Mutations in a nanobody designed against a RelE/ParE family toxin

The target is a type II toxin-antitoxin system RelE/ParE family toxin from a Deltaproteobacteria bacterium: MRRYVLGPHFVRDFRALEALMSPADMETFDALLAAIVRDPESPQRVPSFYDPIRPSWLRRADPFLVHYAFNAERDEVAFLNLFRRR

The starting binder is a nanobody (VHH) of 120 residues: EVQLAESGGGLVEPGGSLRLSCAASGRLSLIDTYGWGRQAPGKQRELVATIDLLGNTNYVDSVKGRFTISRDNAKNTVYLQMNSLKPEDTAVYYCNAVLPTESGSRVSSWGQGTQVTVSS

The predicted pose of the binder on its target:
């Protein structure tokens, strides 16, 4: 199974949102993280353009948007940021 | 902090089954890994099963094929299905949760335990 790392900014973002998460939100969130780890190079990902040297990606499952990086050599996903649409 | 409350322990005959539950509550950070540890009289606590956020599991050899760990993230709950129980499974079973922090470190919390006794 592919490895993942929960980055400190991702943890902070989740903590800021946790009080607003319904059980359905949690199911959506879990499914999005699993989908990213299963297929980090999915055609559904969008480049974030945050760092032109170190590529990173965005994937959406409303209301969530997840910012992540994928290190293909280490076969590892790093979760970088989490956003929620109002 | 996270509080962990175990339930489902009891007395069962050899070959029987039990299902343990552990509910996480309190300040709910993202729980990376749940685990079940056990401590038999006169022995050190050993971690027997783990499950990460994505459902990857690990077991010690002595319980493989008999115990199944699962998690329900929407309910912040982890389970241990114990089948084909043996007298050597007699122990206090403790729930474990591992959480990443905003500083990048990891914190481990343990519950108070639930007694499982396998005896004829």
């Amino acid at each position: 199974m592919r490895r993942y790392v929960l980055g400190p900014h991702f943890v902070r973002d989740f903590r800021a949102l946790e009080a607003l998460m319904s059980p359905a939100d949690m199911e959506t969130f879990d499914a999005l993280l699993a989908a990213i780890v299963r297929d980090p190079e999915s055609p559904q990902r969008v480049p974030s353009f945050y760092d032109p040297i170190r590529p990173s990606w965005l994937r959406r499952a409303d209301p969530f948007l997840v910012h992540y990086a994928f290190n293909a050599e280490r076969d590892e996903v790093a979760f970088l940021n989490l956003f929620r649409r109002r | 902090e996270v509080q962990l409350a175990e339930s489902g322990g009891g007395l069962v005959e050899p070959g029987g089954s039990l299902r343990l539950s552990c509910a996480a509550s309190g300040r709910l950070s993202l729980i990376d890994t749940y685990g079940w540890g056990r401590q038999a009289p006169g022995k050190q606590r050993e971690l027997v099963a783990t499950i990460d956020l994505l459902g990857n599991t690990n077991y010690v050899d002595s319980v493989k094929g008999r115990f199944t760990i699962s998690r329900d993230n929407a309910k912040n709950t982890v389970y241990l299905q114990m089948n084909s129980l043996k007298p050597e499974d007699t122990a206090v079973y403790y729930c474990n949760a591992v959480l990443p922090t905003e500083s990048g470190s990891r914190v481990s919390s343990w519950g108070q335990g639930t007694q499982v006794t396998v005896s004829s």

Numbering is sequential along each chain and follows no antibody scheme. The target site considered here includes the strand residues Y4 and L6, helical stretches from P8 to A19 and from M26 to V37, and the loop residues M1 and M21. It offers both nonpolar side chains, such as F10, F14 and L33, and charged ones, such as R12, R15 and E18.

All structures and mutation effects are inferred from computed models of the complex, and none is measured. Each design is built on the running best and compared with it. At first this is the starting nanobody, which cannot be placed reliably on the target.

1. R27W/P100L/E102M is expected to reduce affinity. The binder trades charges in CDR1 and CDR3 for large nonpolar side chains and loses a proline that restricts the CDR3 backbone. Its position on the target remains uncertain, so no contact explains the result, and the mutations are dropped.

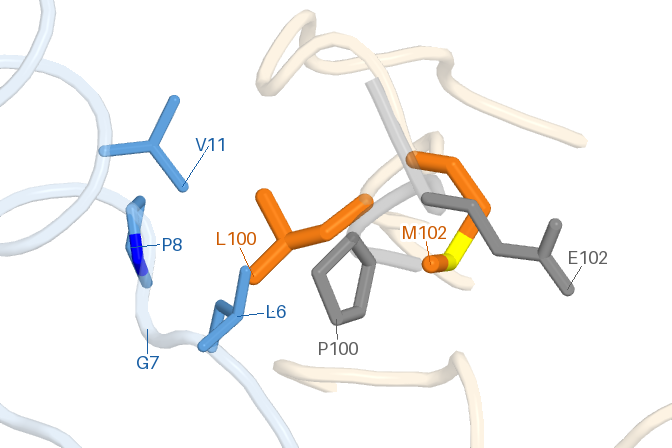
E102M and P100L near target L6, G7, P8 and V11, with the earlier binder overlaid on the new pose, old side chains gray, new ones orange and target residues blue. Only one of the repeated predictions is pictured each time, with dashes for its possible hydrogen bonds; the text follows the consensus of the predictions, so the two can differ.

2. S29H/N56V/E102Q is computed to be unfavorable. It puts a ring in place of a small hydroxyl side chain in CDR1, a branched hydrocarbon in place of an amide in CDR2, and an amide in place of an acid in CDR3. No dependable binding mode emerges, and the starting sequence stays.

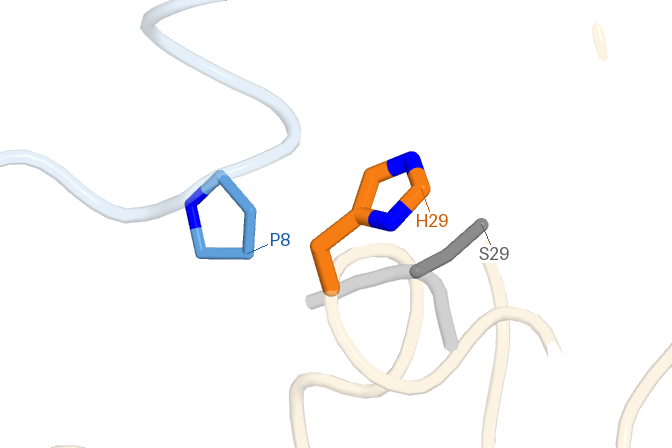
S29H beside target P8, with the earlier binder overlaid on the new pose.

3. L53D/L54F/T101S is predicted to be damaging. Neighboring CDR2 leucines become an acid and an aromatic residue, while CDR3 loses a methyl group. The complex is too uncertain to assign blame to any of them, and the design is set aside.

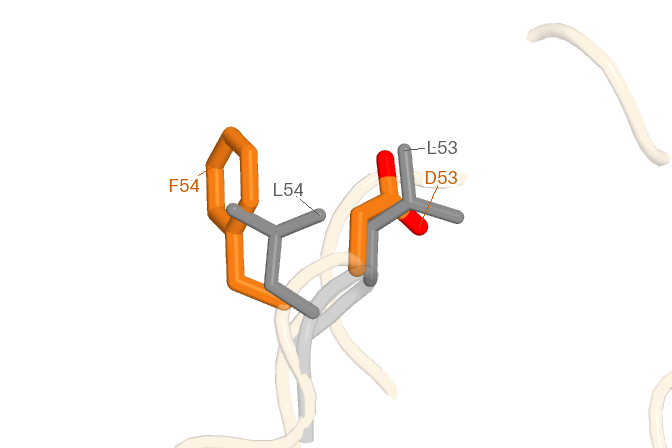
L53D and L54F in the binder, with the earlier design superimposed on the new pose.

4. For D52G/L54Y/T101S, the computed effect is unfavorable. Glycine removes a CDR2 carboxylate and allows more backbone freedom, and tyrosine adds a bulky phenol nearby. The binder still lacks a well-defined placement, and the running best is unchanged.

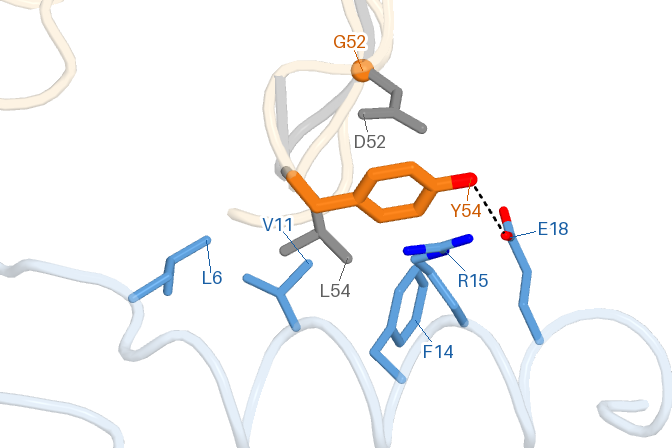
D52G and L54Y in an overlay on the new pose, with target L6, V11, F14, R15 and E18.

5. R27Y/E102I/G104L is expected to lower affinity. CDR1 exchanges a positive charge for an aromatic ring, and CDR3 gains aliphatic bulk. The extra nonpolar surface yields no credible interface and is not retained.

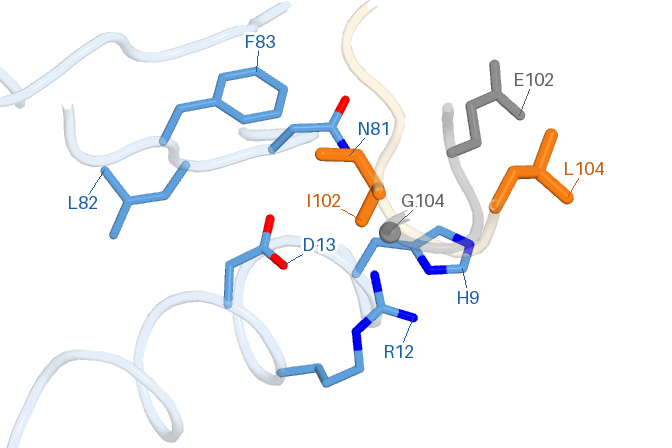
E102I and G104L in an overlay on the new pose, with target H9, R12, D13, N81, L82 and F83.

6. E102D alone is predicted to be damaging. The CDR3 side chain keeps its charge and shortens by one methylene. Neither version docks convincingly, so the cause is unresolved and the starting sequence is kept.

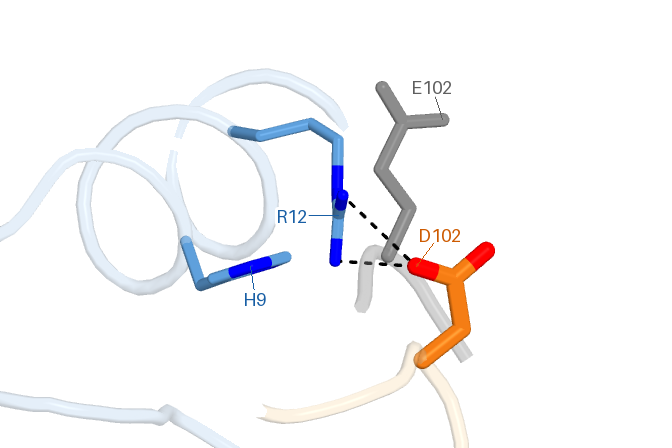
E102D in an overlay on the new pose, with target H9 and R12.

7. G104M is computed to be unfavorable. A flexible CDR3 glycine acquires a long nonpolar side chain, but there are no trustworthy contacts to compare before or after. The mutation is discarded.

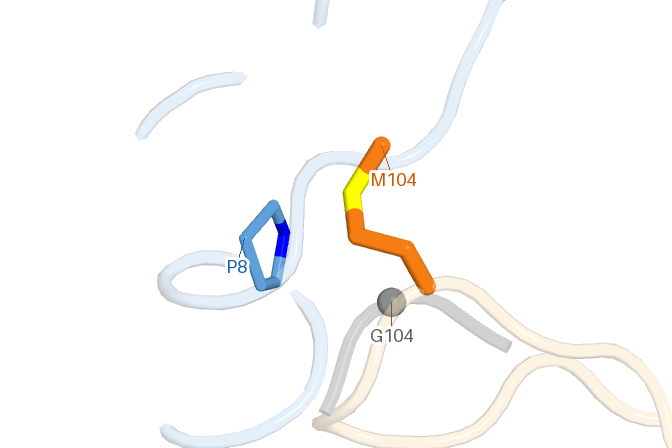
G104M beside target P8.

8. With R27H/L30Q/D32P, affinity is expected to fall. CDR1 gives up a basic, a hydrophobic and an acidic side chain, and proline constrains its backbone. The binding mode remains undefined, and the design is not carried forward.

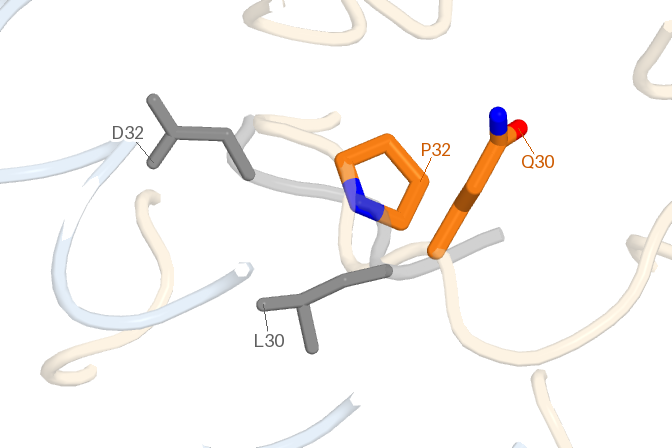
L30Q and D32P in the binder, with the earlier design superimposed on the new pose.

9. R27L/L54M/N56F is predicted to be damaging. CDR1 and CDR2 both become more hydrophobic overall, without settling into a reliable position on the target. The starting nanobody remains the running best.

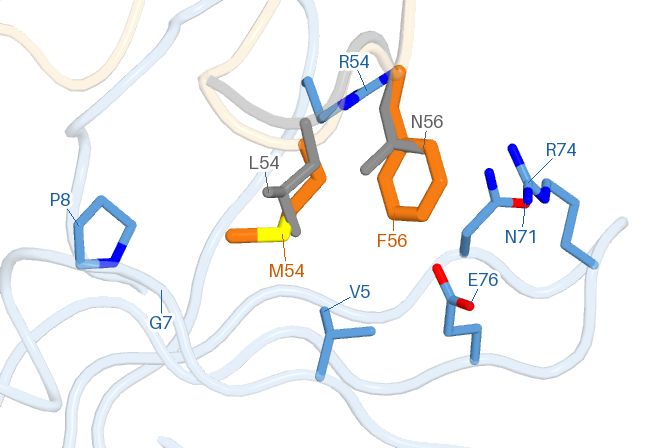
L54M and N56F in an overlay on the new pose, with target V5, G7, P8, R54, N71, R74 and E76.

10. I31L/L54F/E102D is expected to enhance affinity greatly, and it becomes the running best. The complex is now modelled with confidence. Binder L31 in CDR1 nestles against target L6, F10, V11 and F14, a nonpolar patch where strand meets helix. Binder F54 in CDR2 lies against target M1, Y4, L33, A34 and V37, a broad surface suited to an aromatic ring. Binder D102 rests against target R12, an opposite charge, although no salt bridge is modelled.

The credit cannot be divided from this design alone. Because E102D is computed to be unfavorable by itself, and L54F does not rescue design 3, the gain probably depends on L31 or on the combination.

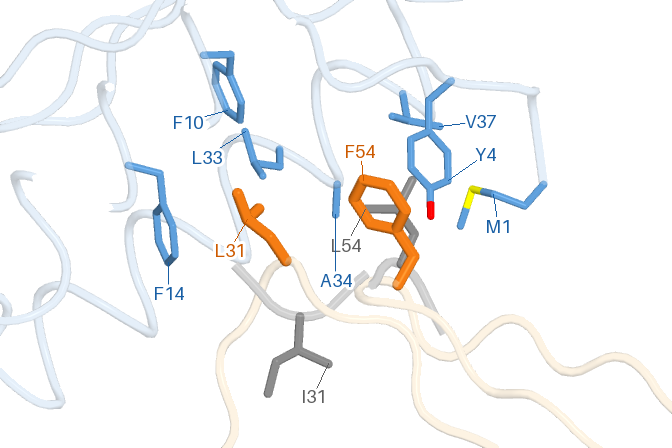
I31L and L54F with target M1, Y4, F10, F14, L33, A34 and V37.

11. S29D/D102V/S103Y is computed to be strongly unfavorable. In the running best, binder S29 hydrogen-bonds to target R15 and E18, binder D102 meets target R12, and binder S103 only grazes target P8. After mutation, the placement is no longer reliable. Aspartate cannot donate a hydrogen bond as serine does and would bring negative charge near target E18. That is a plausible cause, but losing the acid at 102 or adding bulk at 103 may also matter. None of these mutations is kept.

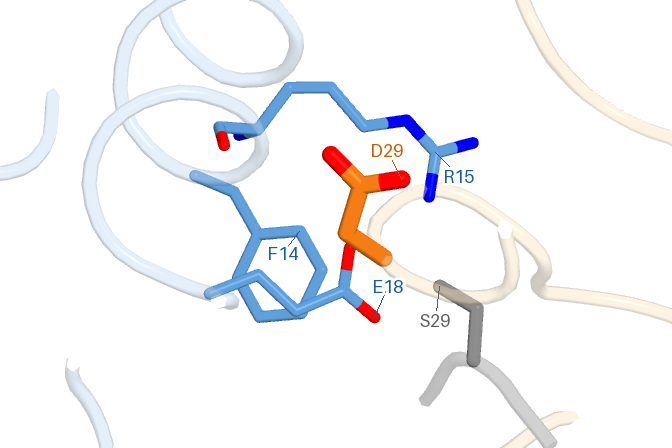
S29D in an overlay on the earlier pose, with target F14, R15 and E18.

12. The reversion L31I is predicted to be severely damaging. Leucine contacts target L6, F10, V11 and F14, whereas with isoleucine the defined binding mode disappears, even though binder F54 and D102 remain. This isolates L31 as necessary to the gain in design 10, without showing that it is sufficient. The two residues are similarly hydrophobic isomers, so shape is the likely difference: isoleucine branches next to the backbone, which may spoil the fit or alter the loop. L31 stays.

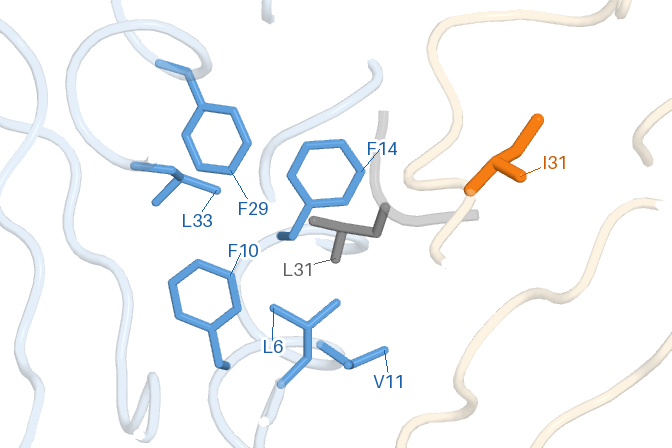
L31I among target L6, F10, V11, F14, F29 and L33.

13. L53S is expected to reduce affinity sharply. Binder L53 leans on the ring of target Y4, and with serine there the complex becomes uncertain. A small polar side chain presumably cannot supply the same nonpolar cover, which is also consistent with design 3, where aspartate occupies this position. Design 10 remains the running best.

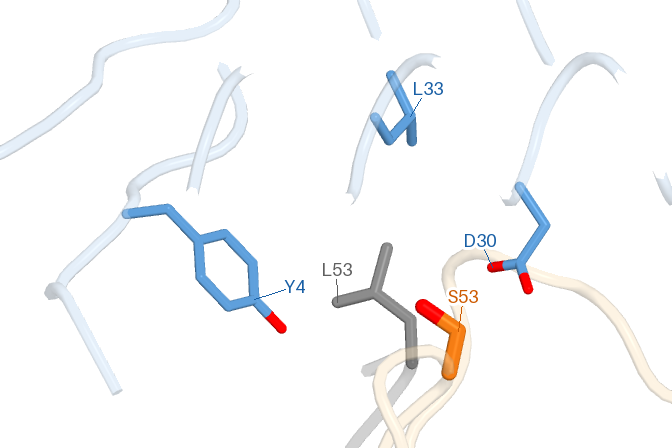
L53S with target Y4, D30 and L33.

14. D52E is predicted to be advantageous and is carried forward. Both acids hydrogen-bond to target Y4, but glutamate reaches one methylene farther. Elsewhere, binder L53 gains contact with target L33, while binder L31 loses contact with target V11. The longer side chain may preserve the hydrogen bond while letting CDR2 settle more closely against the helix.

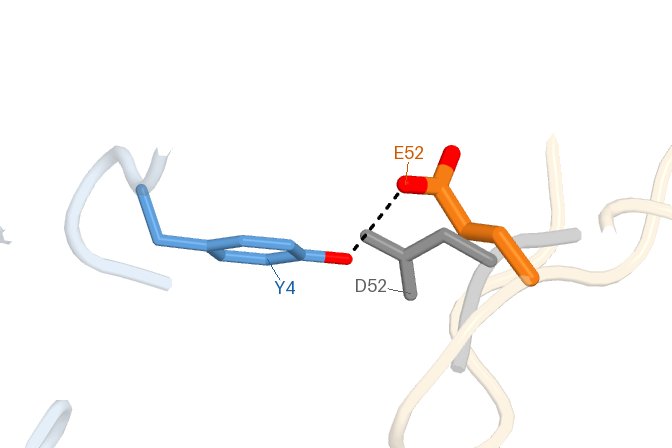
D52E beside target Y4.

15. L99I is predicted to be tolerated, with essentially no change. Either side chain at this CDR3 position only brushes target R15. The exchange that matters so much at position 31 probably has little effect here because there is no close fit to disturb. Design 14 remains the running best.

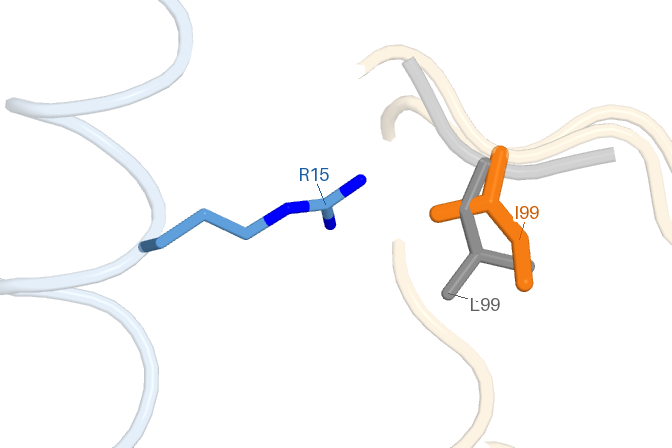
L99I beside target R15.

16. N56L is computed to be favorable and is retained. Both the old and the new CDR2 residue lie against target M1, and leucine is probably a better partner than a polar amide for the nonpolar methionine side chain. Valine and phenylalanine appear here in designs 2 and 9, but alongside other mutations and without an established interface, so those designs say little about this contact.

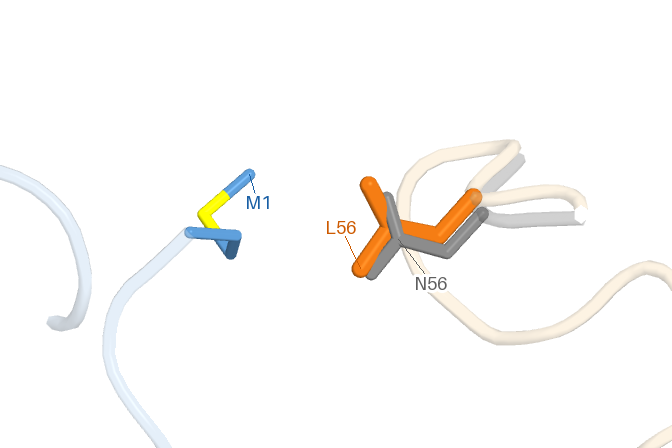
N56L beside target M1.

The best design overall is design 16, which carries I31L/D52E/L54F/N56L/E102D, has a confidently modelled interface and is expected to bind far better than the starting nanobody: EVQLAESGGGLVEPGGSLRLSCAASGRLSLLDTYGWGRQAPGKQRELVATIELFGLTNYVDSVKGRFTISRDNAKNTVYLQMNSLKPEDTAVYYCNAVLPTDSGSRVSSWGQGTQVTVSS

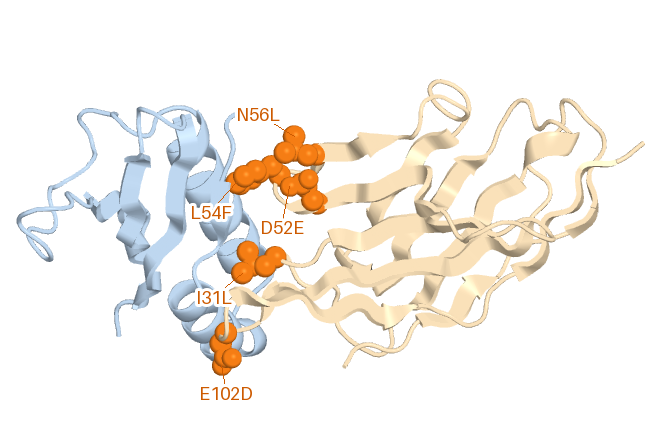
The whole final complex, with the target pale blue, the binder pale orange and the side chains that differ from the start as orange spheres.

The predictions favor a binder that covers this target's nonpolar surface with CDR1 and CDR2. In CDR1, position 31 calls for leucine against target L6, F10 and F14, while binder L30 covers target M26, F29 and D30. In CDR2, the favored arrangement has leucine at 53 against target Y4 and L33, leucine at 56 against target M1, and glutamate in preference to aspartate at 52 for the hydrogen bond to target Y4. Binder F54 spans target M1, Y4, L33, A34 and V37, though its contribution is never isolated.

Polar contacts complete the modelled interface, with their individual importance untested. Target R15 forms a salt bridge with binder D32, a hydrogen bond with the backbone of binder P100, and another with binder S29, which also bonds to target E18. Binder R27 hydrogen-bonds to the backbone of target M21, and binder P100 and D102 rest on target V11 and R12, respectively.

The predictions argue against isoleucine at 31, a small polar residue at 53 and the combination S29D/D102V/S103Y. They give no support to adding hydrophobic bulk indiscriminately across the loops, and instead favor nonpolar side chains whose position and shape match the target surface.